# Redesigning a minibinder against a PaaI family thioesterase

The target was a PaaI family thioesterase from Alphaproteobacteria.

Target sequence: MTPSIFDSLGDKPKMAEMVGWEFIANDKDARTVSLSFVASELFSNPMGYVHGGFLSTMLDETMGSALVATTDAEFFGTTISMTTDFCRPAFCGKIFAEGRVTTMGKSVAFLEGTLTDDKGKLIARSTASYKLHPFVRPEKKTAASAAEAVDA

Starting binder: SLKGITFEEARELFKELVGNSDDPNFDKRAETFYNLLKKAAEADSEKEYDNYLSLAFIYAALYAQ

In silico complex, binder last:
């Protein structure tokens, strides 16, 4: 059993902790990020079906992560709008997510996301628009350039 | 290259990315960021390097102002 990277983090945001997110991988060519989540009974009705609002939270986290990874942290996003289709019931347990940047504008990005269960069945899908916020000052440094400067 | 990065260097970069060091947990979070950068520096492949670096920046974005 290989420890999760999150076992060594030391400080995980409370929202991320509540939904059990873990980073799986990014794919720069596809402009995607893959995450997983753990849906607990706290997010479910007595039948074990996860409430749609928490599924939407997982999708929002995943799409936002794809934006950060795809731009090498030049930008982060805040949600303008999000539309979610709840395609199948979600049960407590592990949920897999993929987010993809579809289009980058000057001030807004457009994204899509999916949630699947551990058998690969589609649970939910979203499309979204995010307002772009630069991480760094207007001098237009990228996060990759800033990281390079640290390693002389 | 992230090889040999110190905590102080990572902390300064984290401060630049998040824009707010008033958080009472700032140093704890900067240490988490530092540990992710170290894992990227120790990566055995370009894919592993990219994954840890992306994760470090995704982590920072959760706290960005």
């Amino acid at each position: 059993m290989t420890p999760s990277i999150f076992d060594s983090l030391g400080d995980k945001p409370k929202m991320a902790e509540m939904v059990g997110w873990e980073f799986i991988a990014n794919d720069k060519d596809a402009r995607t990020v893959s995450l997983s989540f753990v849906a607990s009974e706290l997010f479910s009705n007595p039948m074990g079906y996860v409430h749609g609002g928490f599924l939407s939270t997982m999708l929002d986290e995943t799409m936002g992560s794809a934006l950060v990874a795809t731009t090498d942290a030049e930008f982060f996003g805040t949600t303008i709008s999000m539309t979610t289709d709840f395609c199948r019931p979600a049960f407590c347990g592990k949920i897999f997510a993929e987010g993809r940047v579809t289009t980058m504008g000057k001030s807004v990005a457009f994204l899509e996301g999916t949630l699947t269960d551990d058998k690969g069945k589609l649970i939910a899908r979203s499309t979204a628009s995010y307002k772009l916020h630069p991480f760094v000052r207007p001098e237009k440094k990228t996060a990759a350039s800033a990281a390079e400067a640290v390693d002389a | 290259s992230l090889k040999g990065i110190t905590f102080e260097e990572a902390r300064e970069l984290f401060k630049e990315l998040v824009g707010n060091s008033d958080d009472p947990n700032f140093d704890k979070r900067a240490e988490t960021f530092y540990n992710l950068l170290k894992k990227a520096a120790e990566a055995d492949s370009e894919k592993e390097y990219d994954n840890y670096l992306s994760l470090a920046f995704i982590y920072a974005a959760l706290y960005a102002q």

All structures and effects on binding described here were computed predictions, plausible estimates rather than measurements.

## Trial 1

Leu13→Tyr changed a residue in the binder's first helix that had rested against target Ala146. The change was expected to help, and this design became the incumbent. Tyr13 touched target Ala144 and hydrogen-bonded to Glu148, so the gain may have come from a hydroxyl that leucine lacked.

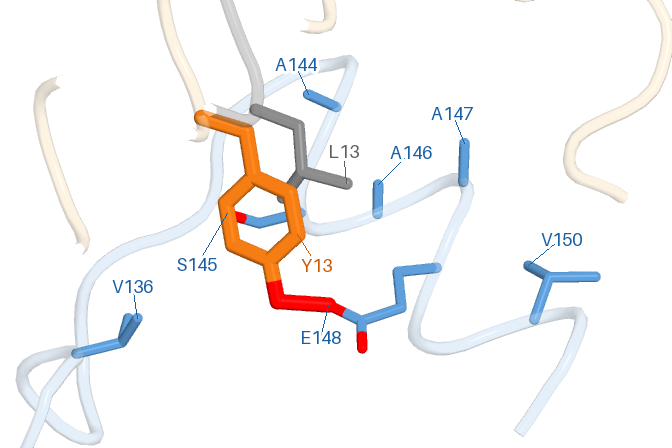
Leu13→Tyr near target Ala144, Ala146 and Glu148, with the old side chain gray, the new one orange and target residues blue. These views use one predicted model apiece and draw its polar contacts as dashes; only those that persist from model to model count as bonds in the text.

## Trial 2

In Glu9→Tyr + Phe57→Val, the glutamate had no lasting target contact, while the phenylalanine, in helix 3, had lain against target Asp72 and Ala73. The pair was expected to hurt greatly and was dropped. No reliable binding arrangement emerged. A short, β-branched valine may have suited the helix poorly, but neither change was tested alone.

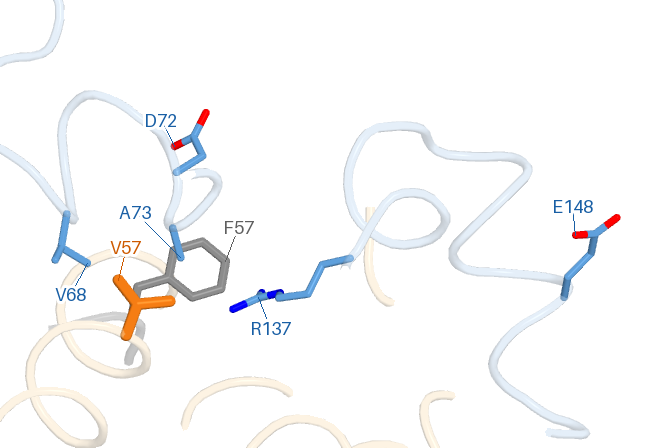
Phe57→Val beside target Val68, Asp72 and Ala73.

## Trial 3

Leu17→Arg + Ser54→Thr + Leu62→Pro spanned helices 1 and 3. Leu17 had touched target Phe135, Ser54 had hydrogen-bonded to target Asn26, and Leu62 had met target Pro13. Together they were expected to hurt severely, so the incumbent stayed. The binder could not be placed with confidence. Helix-breaking proline was one suspect, as was a charge beside an aromatic ring.

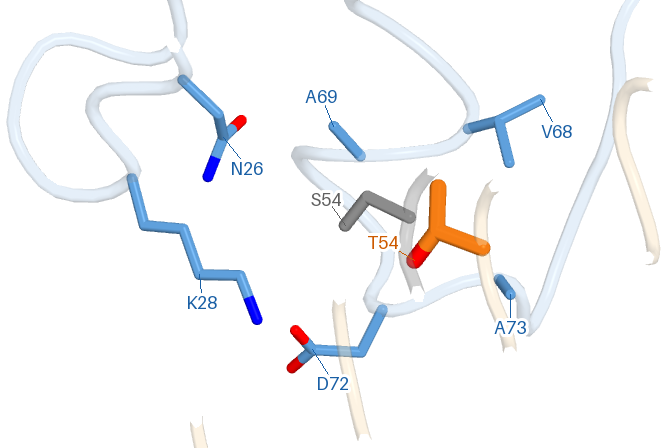
Ser54→Thr near target Asn26, Ala69 and Asp72.

## Trial 4

Phe57→Leu + Tyr63→Trp altered helix 3, where Phe57 had contacted target Asp72 and Ala73, and Tyr63 had only grazed target Asp11 and Pro13. Expected to help, both changes entered the incumbent. Leu57 kept the same partners, while Trp63 settled against target Asp11, Lys12 and Pro13. The broader ring probably covered that loop better, although its contribution was not isolated.

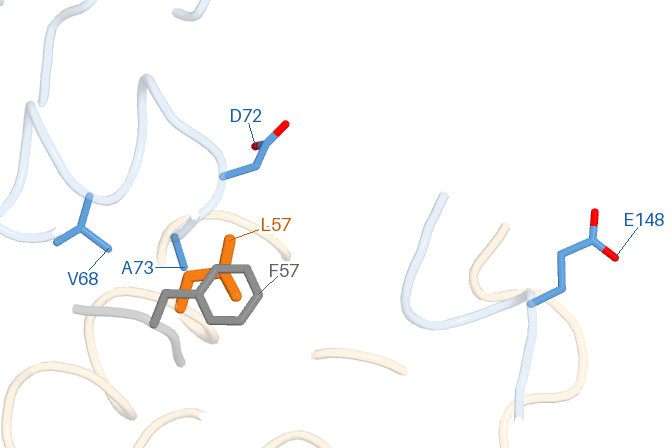
Phe57→Leu beside target Val68, Asp72 and Ala73.

## Trial 5

Arg29→His + Leu55→Trp + Trp63→Tyr came next. Arg29, in helix 2, had formed a salt bridge with target Asp11. Leu55 had nestled among target Phe6, Leu9, Trp21 and Phe23, and Trp63 had covered the target's Asp11–Pro13 loop. The set was expected to hurt badly and was discarded. The complex was too uncertain to interpret, though crowding at position 55 or losing the salt bridge could have contributed.

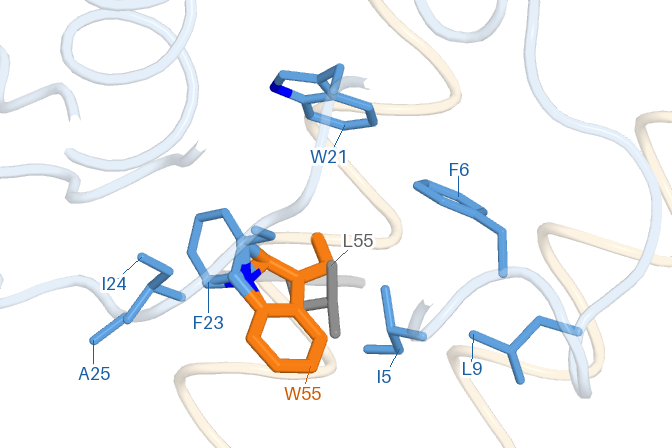
Leu55→Trp among target Phe6, Leu9, Trp21 and Phe23.

## Trial 6

Asn51→Ala shortened a helix 3 residue that had touched target Phe23 and hydrogen-bonded to the backbone of target Asn26. Little difference was expected, and the incumbent stood. Ala51 bonded to target Asn26 through its own backbone, suggesting that the amide side chain was dispensable.

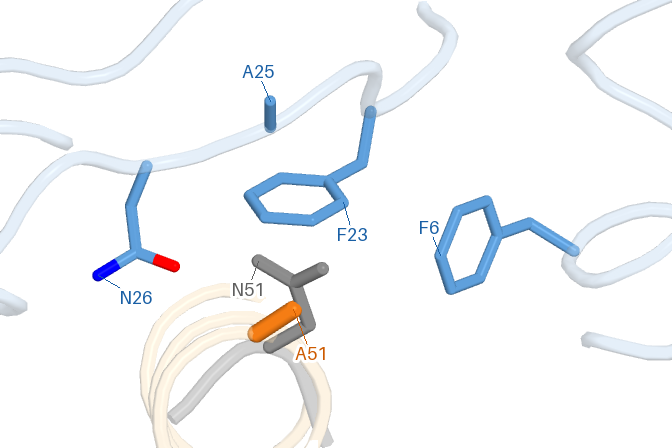
Asn51→Ala near target Phe23, Ala25 and Asn26.

## Trial 7

Asp50→Glu + Leu62→Ile replaced helix 3 residues, the first against target Lys28 and the second against target Pro13 and Trp21. This combination was expected to hurt greatly and was not kept. It gave no dependable placement, so contacts could not explain why such conservative changes cost so much.

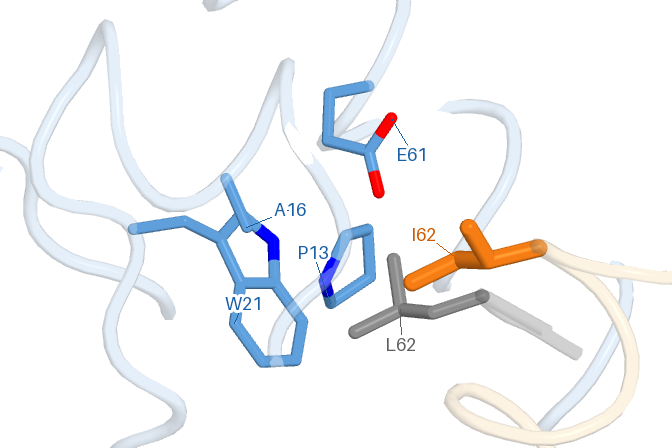
Leu62→Ile near target Pro13, Ala16 and Trp21.

## Trial 8

Before Tyr13→Ile + Asp50→Tyr + Ile58→Phe, Tyr13 had touched target Val150, Asp50 had met target Lys28, and Ile58 had sat among target Trp21, Phe23, Val33 and Ser65. The changes were expected to hurt severely, leaving the incumbent in place. The binder docked differently: Ile13 met target Phe76, Tyr50 met target Phe23 and Ala69, and Phe58 reached target Val19, Trp21, Phe37 and Glu61. Phenylalanine was perhaps too large for the original pocket, though any of the changes could have driven the shift.

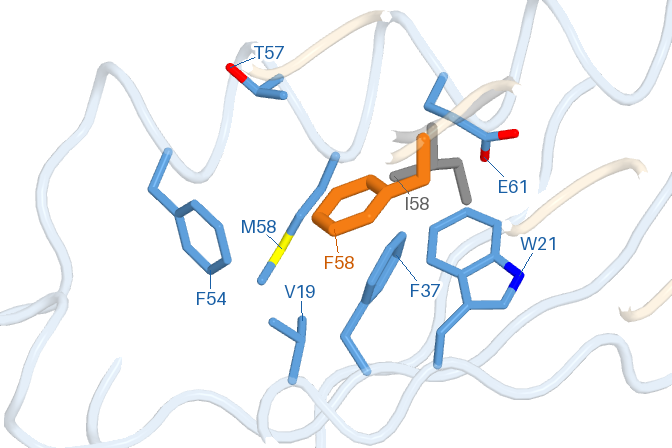
Ile58→Phe near target Val19, Trp21, Phe37 and Glu61, with the old binder superimposed on the new pose.

## Trial 9

Ala64→Lys lengthened a residue at the end of helix 3 that had just brushed target Phe135. It was expected to hurt, and alanine stayed. Lys64 lay against target Phe76 and Phe135, where the added contact may not have repaid the cost of shielding a charge from water.

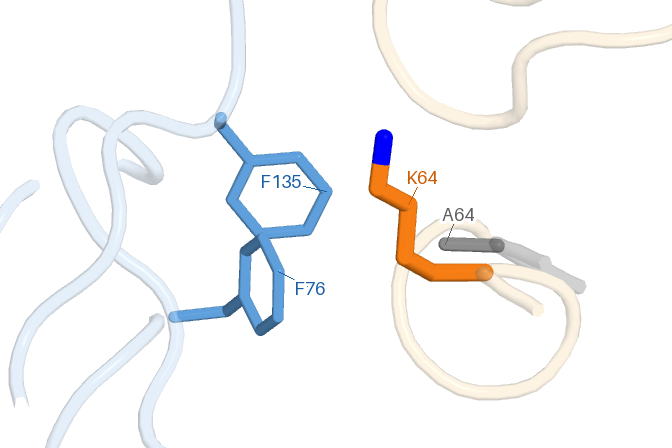
Ala64→Lys beside target Phe76 and Phe135.

## Trial 10

Ala64→Glu put an acid at the same position, on the edge of target Phe135. This too was expected to hurt and was set aside. Glu64 also contacted target Phe76 and Phe135. Since opposite charges fared alike, this aromatic patch seemed to disfavor long, charged side chains of either sign.

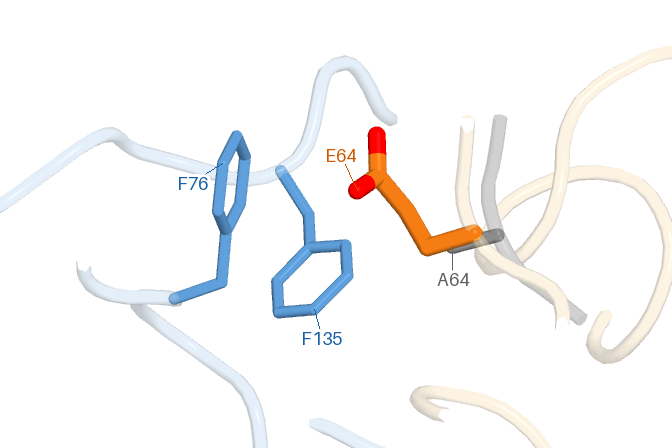
Ala64→Glu beside target Phe76 and Phe135.

## Trial 11

Leu17→Met + Leu36→His + Ile58→Glu changed a residue in each helix. Leu17 had touched target Phe135, Leu36 had met target Leu9, and Ile58 had filled the pocket by target Trp21 and Phe23. Expected to hurt greatly, the variant was dropped. No trustworthy complex resulted. An acid in a largely hydrophobic pocket was a likely cause, but was not tested separately.

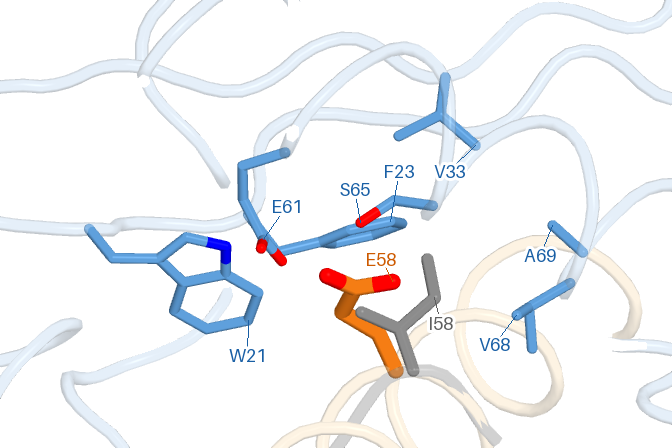
Ile58→Glu among target Trp21, Phe23, Val33 and Ser65, with the variant superimposed on the earlier design's pose.

## Trial 12

Leu2→Phe + Glu12→Gln + Leu53→Lys involved peripheral residues. Leu2, in the opening loop, had skimmed target Ala149 and Ala152, Glu12 in helix 1 had no consistent partner, and Leu53 in helix 3 had grazed target Asp72. The trio was expected to help and was carried forward. Phe2 made no stable contact, Gln12 and binder Glu16 touched target Thr142, and Lys53 formed a salt bridge with target Asp72. Better charge matching was a plausible reason.

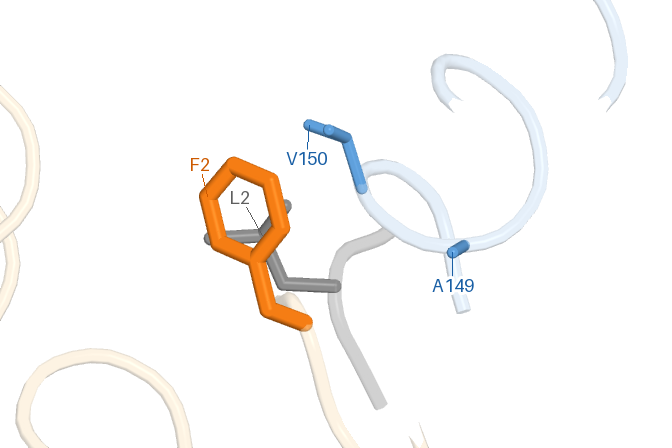
Leu2→Phe near target Ala149 and Val150.

## Trial 13

Phe2→Leu reverted a residue that had no regular target partner. Binding was expected to stay about level, so the incumbent kept Phe2. Leu2 touched target Asp151, and the contacts with target Thr142 disappeared. The previous gain therefore probably came from Gln12, Lys53 or both.

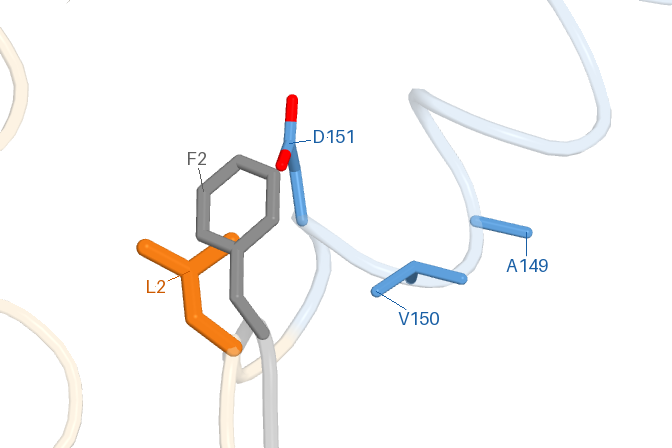
Phe2→Leu near target Ala149, Val150 and Asp151.

## Trial 14

In Asn51→Met + Trp63→Phe, the asparagine had engaged target Phe23 and Asn26, and the tryptophan had spanned target Asp11 through Pro13. These were expected to hurt badly, and neither was retained. Met51 touched target Phe23 without bonding to Asn26, while Phe63 reached only target Pro13. Either loss could have mattered, since the tolerated Ala51 had kept a bond to target Asn26.

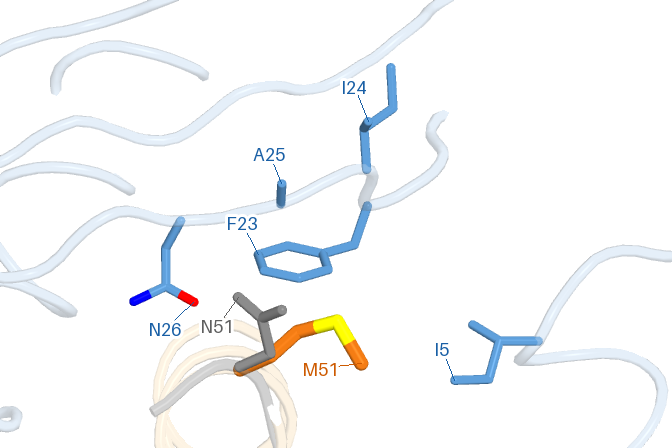
Asn51→Met near target Phe23, Ala25 and Asn26.

## Trial 15

Ala43→Ser changed a binder loop residue away from the target. No appreciable effect was expected, and the incumbent remained. Ser43 likewise found no partner, which probably explained the tolerance. The contacts with target Thr142 again vanished without evident cost.

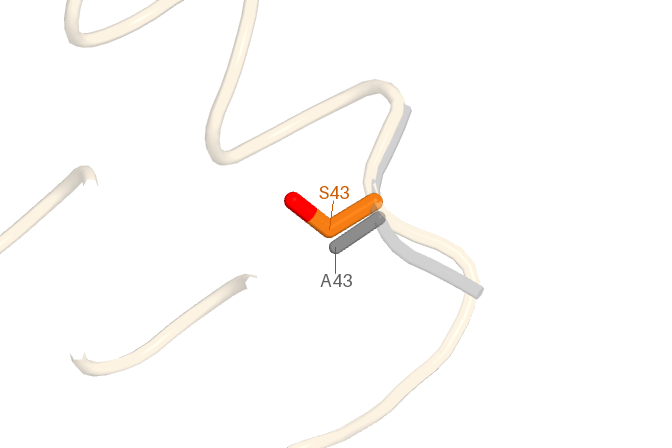
Ala43→Ser, with no target residue near enough to draw.

## Trial 16

Phe2→Leu + Ala43→Ser combined changes at positions lacking persistent target contacts. The pair was expected neither to help nor to hurt and was not adopted. Neither new residue engaged the target. The target Thr142 contacts and binder Lys53's salt bridge were lost, suggesting that these interactions did not fully explain the gain in trial 12.

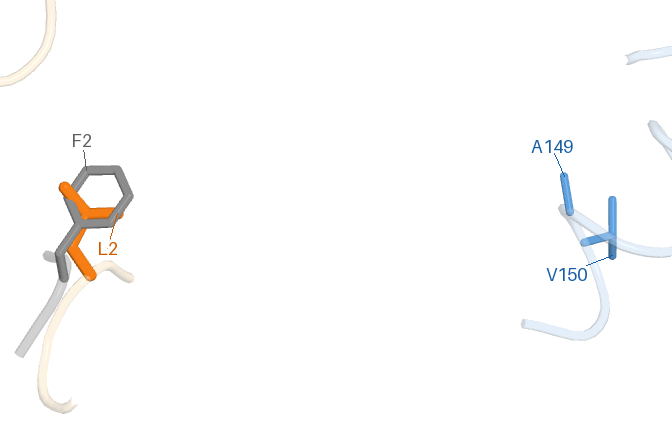
Phe2→Leu near target Ala149 and Val150.

## Trial 17

For Phe2→Val + Gln12→Arg + Ser54→Leu, Phe2 had been unengaged, Gln12 had touched target Thr142, and Ser54 had hydrogen-bonded to target Asn26. The combination was expected to hurt severely, and the incumbent held. The binder's position was unresolved. Leucine's bulk and lack of a hydroxyl may have been responsible, but the other changes could not be excluded.

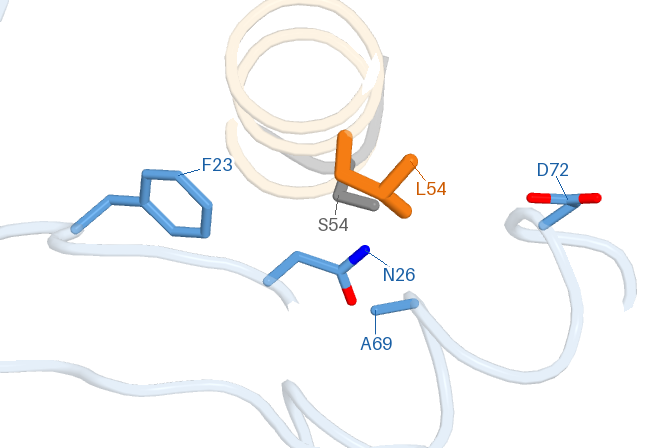
Ser54→Leu near target Phe23, Asn26, Ala69 and Asp72.

## The resulting design and what the target favored

The best design came from trial 12 and was predicted to bind far better than the start. It carried Leu2→Phe + Glu12→Gln + Leu13→Tyr + Leu53→Lys + Phe57→Leu + Tyr63→Trp.

Final binder: SFKGITFEEARQYFKELVGNSDDPNFDKRAETFYNLLKKAAEADSEKEYDNYKSLALIYAALWAQ

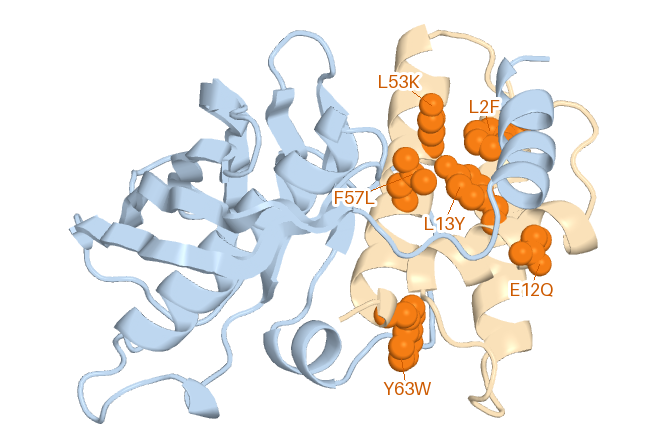
The final complex, with the target pale blue, the binder pale orange and side chains that differ from the start as orange spheres.

The predictions favored an interface carried by helix 3. Aliphatic Leu55, Ile58 and Leu62 covered the hydrophobic surface around target Trp21 and Phe23, while small Ala61 fitted against target Val68 and Phe135. Leu57 lay on target Asp72 and Ala73, and aromatic Tyr59 and Trp63 engaged the target's Leu9–Pro13 loop. From the other helices, Leu17 and Leu36 added hydrophobic contacts.

Around this core, the favored design had hydrogen bonds from positions 51 and 54 to target Asn26, and basic residues at 29 and 53 facing target Asp11 and Asp72. Tyrosine was preferred to leucine at binder position 13, although its contacts did not persist, and positions 2 and 43 tolerated the single changes tried.

The predictions argued most directly against long, charged residues at binder position 64. On evidence from combined changes only, they also discouraged extra bulk at 54, 55 or 58, a charge at 58, β-branching at 57 or 62, proline within helix 3, and a smaller ring at 63.